# Designing a nanobody against a Lactobacillus PqqD family protein

Target, a PqqD family protein (possibly one domain): MNFNSKLIKNPMYKIRSFNDQKYLFSSTKAYKINQTAAFVWDELSKSPTYDKLYTALIEEYKNTDQKILRDDLEALINTYIKIGAVMALGD

Starting nanobody: QVQLVESGGGLVQAGDSLRLSCAASGRTFDAPELGWFRQAPGKERERVASIDGFVDVKDYADSVKGRFTISRDNAKRTLYLQMNTLKPEDTAVYYCAARRSRTETYWGQGTQVTVSS

The site spans a target strand (Y31, K32), the following loop (I33, N34) and helical residues, mostly between K67 and I83. Numbering is sequential along each chain, not by an antibody scheme, and residues are the nanobody's unless labelled as the target's. Nothing here is assayed; all structures and binding effects are computed. Each mutant is compared with the parent sequence, the best design so far.

## Mutant 1

Q: Summarise the predicted binding consequence of V57→Q with R100→K.

A: Greatly reduced binding. In the parent, CDR2's V57 rests against target Y31 and I83, and CDR3's R100 salt-bridges target D72. The mutant cannot be docked confidently, and either mutation could be responsible.

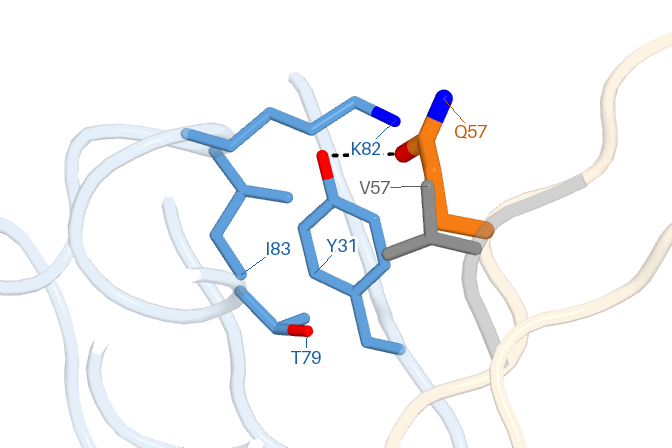
V57→Q near target Y31 and I83, with the old side chain gray, the new orange and the target's residues blue. The close-ups each come from a single predicted structure, whose polar contacts are dashed; the description keeps to bonds found in a majority of the models.

## Mutant 2

Q: True or false: P32→A with V57→Q is predicted to outperform the parent.

A: False, it would underperform badly. CDR1's P32 normally touches target A75, but again no reliable pose emerges. Both mutants share V57→Q, suggesting, without proving, that a polar amide suits its hydrophobic surroundings poorly.

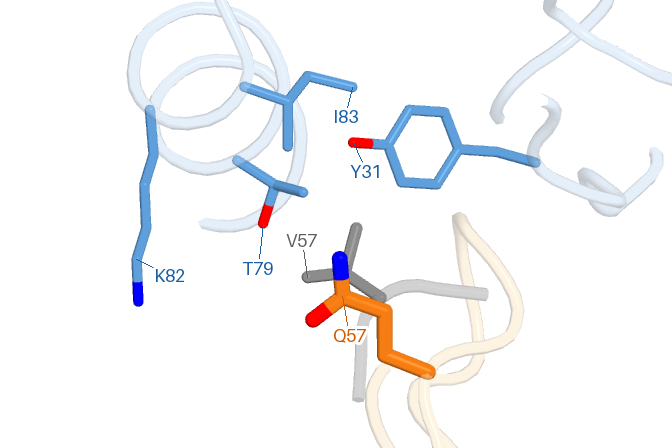
V57→Q beside target Y31, T79, K82 and I83.

## Mutant 3

Q: In brief, what is the expected effect of A31→S with D56→E?

A: Enhanced binding; both enter the parent sequence. CDR1 position 31 makes no lasting contact either way. In CDR2, E56 keeps the aspartate's packing and backbone hydrogen bond with target K32, while CDR3's S101 newly meets target D71. Glutamate's longer reach may suit the lysine, but neither mutation is tested alone.

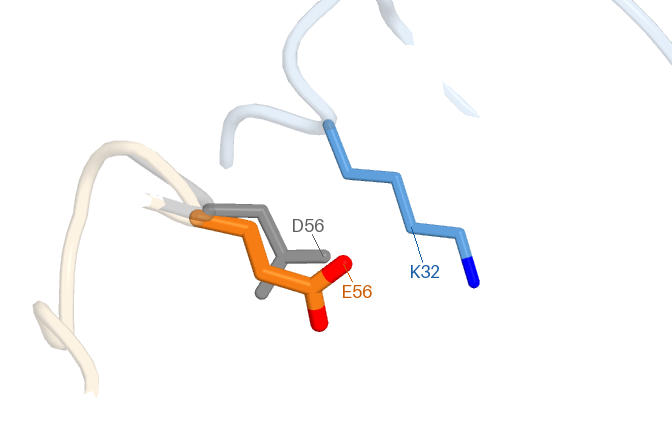
D56→E beside target K32.

## Mutant 4

Q: Summarise the predicted consequence of E104→Q.

A: Essentially unaltered binding, so the parent stays. CDR3's E104 only grazes target K67, and glutamine makes no stable contact. The charge seems to contribute little here.

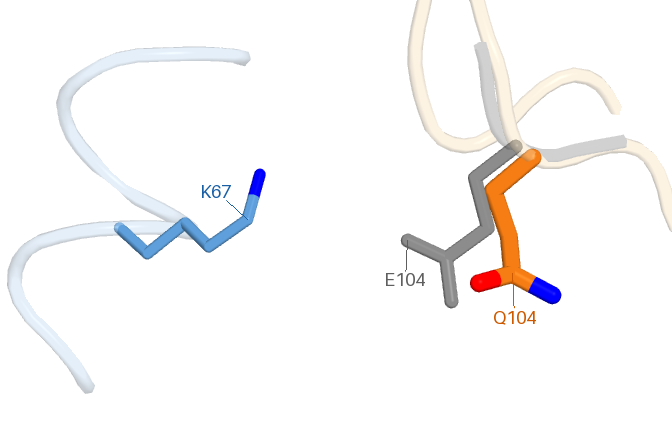
E104→Q near target K67.

## Mutant 5

Q: True or false: F54→Y is predicted to beat the parent.

A: False, the two would roughly tie, and F54 stays. This CDR2 residue packs against target N34, D72 and L76 and forms a backbone hydrogen bond with target N34. Tyrosine preserves all this, touches target T36 and hydrogen-bonds to target D72, which P32 now also touches. The hydroxyl's new bond may merely repay the cost of shedding water.

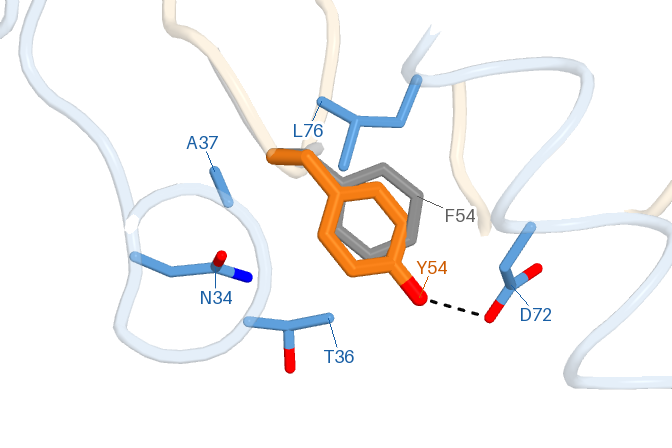
F54→Y among target N34, T36, D72 and L76.

## Mutant 6

Q: What is the expected effect of V55→Y with E56→Y?

A: Greatly diminished binding. CDR2's V55 normally nestles among target Y31, I33, T79 and Y80, with E56 against target K32. The mutant has no dependable pose. Crowding at 55 or the lost charge at 56 could explain it.

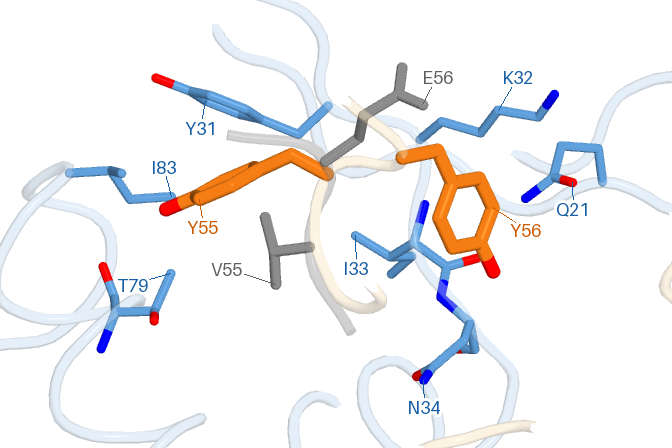
V55→Y and E56→Y near target Y31, K32, I33 and T79.

## Mutant 7

Q: Summarise the predicted consequence of R27→L.

A: Reduced binding. CDR1's R27 lies against target I68, whereas leucine makes no sustained contact. Although leucine is hydrophobic, arginine's reach or charge apparently matters more.

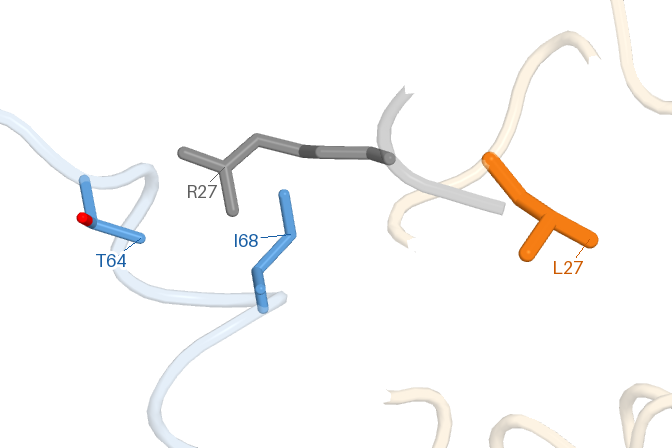
R27→L near target T64 and I68.

## Mutant 8

Q: True or false: V55→G with S101→I is predicted to outperform the parent.

A: False, it would fall far behind, with no trustworthy pose. Glycine removes the side chain lodged among target Y31, I33, T79 and Y80, while isoleucine replaces a small polar neighbour of the acidic target D71. Either could be costly.

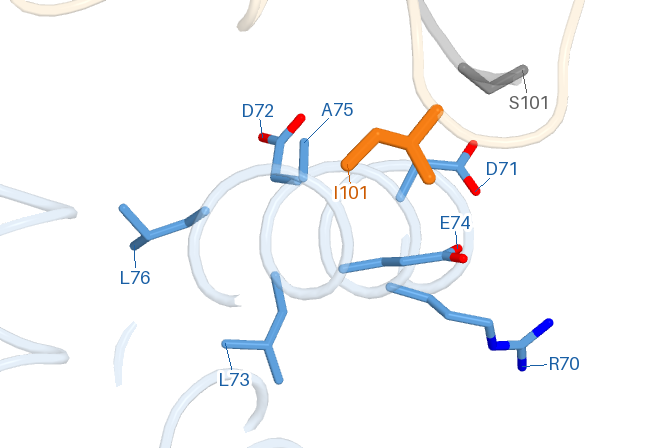
S101→I near target D71, with the mutant laid onto the parent's pose.

## Mutant 9

Q: Briefly, what is the expected effect of R27→H with F54→Y?

A: Diminished binding. Histidine loses the contact with target I68, while Y54 keeps phenylalanine's contacts and again hydrogen-bonds to target D72. Since F54→Y alone is neutral, R27→H is the likelier cause.

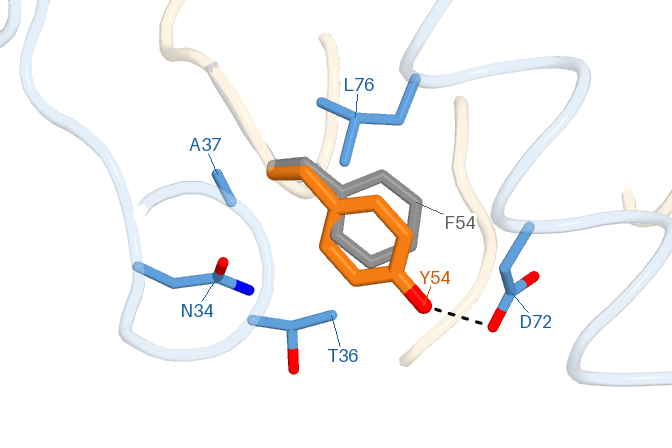
F54→Y beside target N34, D72 and L76.

## Mutant 10

Q: Summarise the predicted consequence of R27→F with D52→Y.

A: Greatly reduced binding. F27 also loses target I68, and in CDR2, Y52 trades a hydrogen bond to target T79 for packing against it. The backbone of D30 gains a hydrogen bond to target N34, but P32 leaves target A75 and F54 stops packing against target N34. Tyrosine's bulk may shift the loops, though the two mutations cannot be separated.

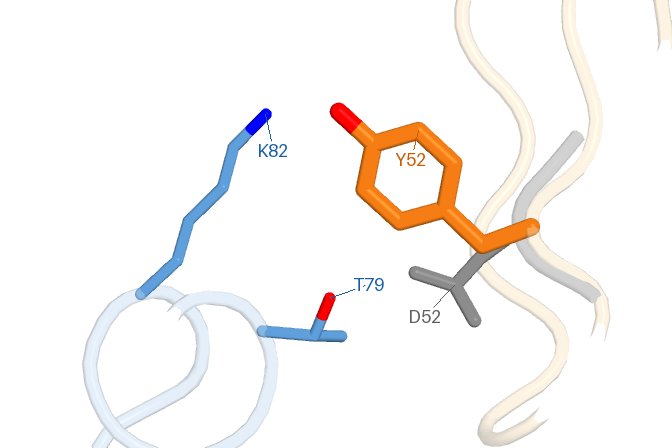
D52→Y near target T79 and K82.

## Mutant 11

Q: True or false: F54→L with R102→K is predicted to beat the parent.

A: False, it would do far worse. Leucine keeps the backbone bond to target N34 and touches target D72 and L76, but no longer packs against target N34. CDR3's K102 salt-bridges target E74, which arginine only touched. R27 also gains a salt bridge to target D72, and N74 a hydrogen bond to target Q21. These additions evidently do not compensate, perhaps for the missing ring.

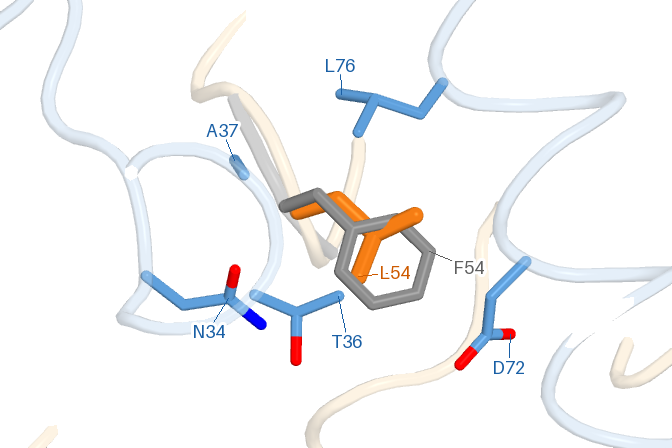
F54→L among target N34, D72 and L76.

## Mutant 12

Q: What is the expected effect of F54→M?

A: Diminished binding. Methionine retains phenylalanine's contacts with target N34, D72 and L76. R27 gains a salt bridge to target D72, while S101 loses target D71. With tyrosine tolerated, a flat, rigid ring probably fits better than a flexible chain.

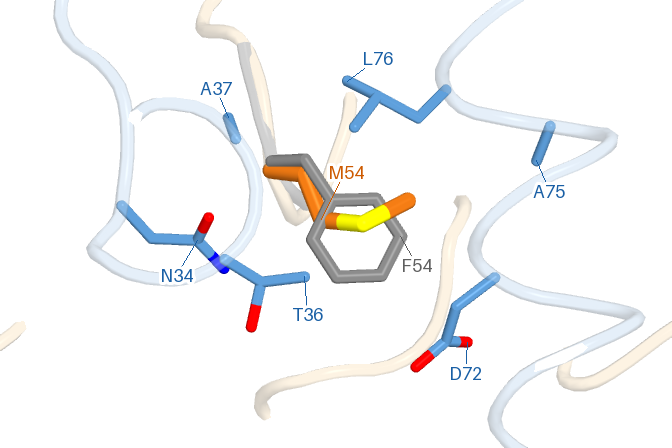
F54→M among target N34, D72 and L76.

## Mutant 13

Q: Summarise the predicted consequence of D52→G.

A: Enhanced binding, and G52 joins the parent sequence. Aspartate's hydrogen bond to target T79 disappears with no replacement, so contacts do not explain the gain. Glycine may relax CDR2 or avoid partly burying a charge.

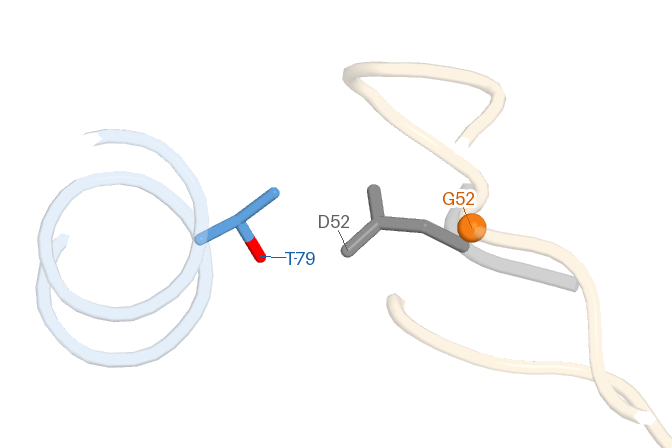
D52→G near target T79.

## Mutant 14

Q: True or false: V57→A is predicted to outperform the parent.

A: False, it would underperform. Both residues touch target Y31, but alanine presumably covers less of the ring. Together with the glutamine mutants, this points to a hydrophobic side chain of about valine's size.

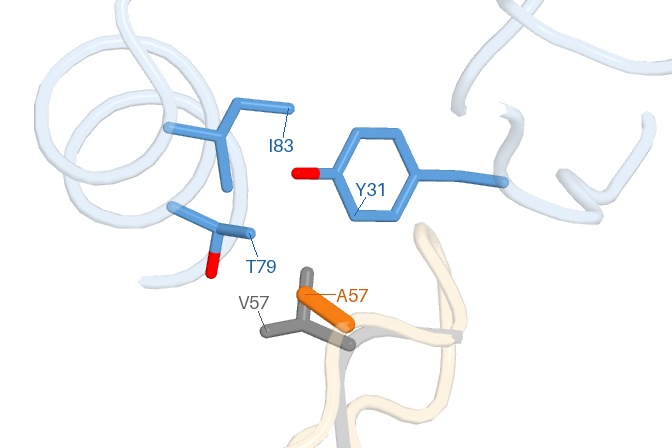
V57→A near target Y31, T79 and I83.

## Mutant 15

Q: In short, what is the expected effect of L34→M with G53→Y?

A: Enhanced binding; both are carried forward. CDR1 position 34 has no persistent target contact either way. CDR2's Y53, like the glycine, only brushes target N34, and F54 stops packing against that residue. The contacts explain little, and neither mutation can be credited alone.

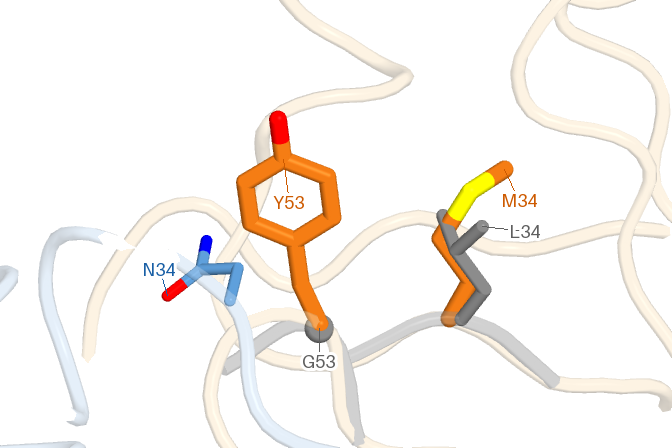
G53→Y and L34→M, shown with target N34.

## Mutant 16

Q: Summarise the predicted consequence of D59→V with S101→D.

A: Reduced binding. Valine gives up the salt bridge from CDR2's D59 to target K82. D101 gains one to target K67, but still sits against target D71, now pairing like charges. Both the lost bridge and the repulsion may contribute.

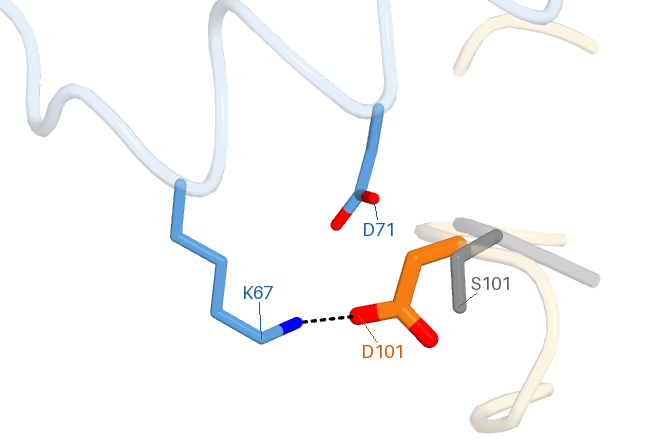
S101→D near target K67 and D71.

## Mutant 17

Q: True or false: S101→Y is predicted to beat the parent.

A: False, it would underperform. Tyrosine touches target D71 as serine does, so its bulk finds no new partner. Small, uncharged serine seems a better fit than any replacement tried.

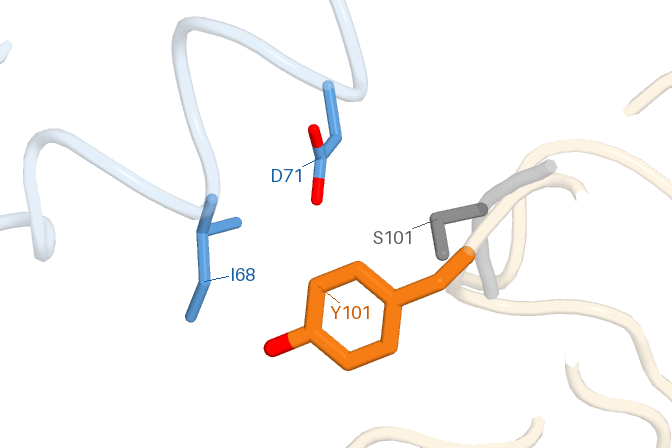
S101→Y near target I68 and D71.

## What this target wants

The best design is mutant 15, carrying A31→S, L34→M, D52→G, G53→Y and D56→E. It has a confidently modelled interface and is predicted to bind far better than the start.

Final nanobody: QVQLVESGGGLVQAGDSLRLSCAASGRTFDSPEMGWFRQAPGKERERVASIGYFVEVKDYADSVKGRFTISRDNAKRTLYLQMNTLKPEDTAVYYCAARRSRTETYWGQGTQVTVSS

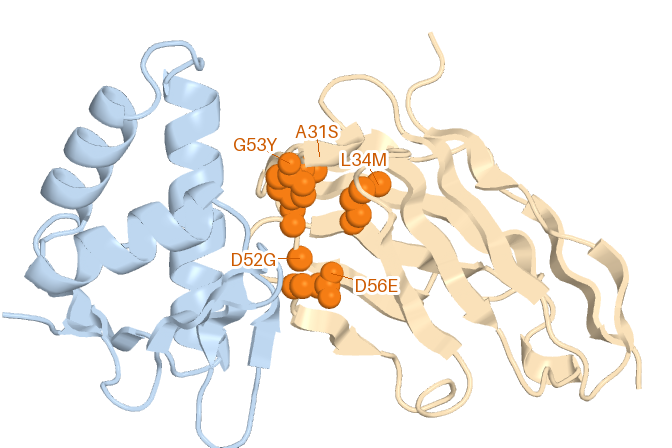
The final complex, with the target pale blue, the nanobody pale orange and side chains that differ from the start as orange spheres.

The predictions favor an interface centred on CDR2, with backbone hydrogen bonds from positions 54 and 56 to target N34 and K32. They favor an aromatic ring at 54 against target T36, D72 and L76, valine at 55 among target Y31, I33, T79 and Y80, and valine at 57 against target Y31. Glycine is preferred to aspartate at 52, and arginine is the best residue tried at 27.

Around this core, the final model pairs D59 with target K82, R100 with target D72, R102 with target E74, and E104 with target K67, although E104 also lies near the like-charged target D71 and appears dispensable in an earlier parent. P32 touches target A75, and serine suits 101 beside target D71.

The predictions argue against losing the ring at 54, shrinking 57, replacing R27 or placing a large ring at 101. On weaker evidence from paired mutations, they also discourage resizing 55, bulk at 52, a polar residue at 57 and an acid at 101.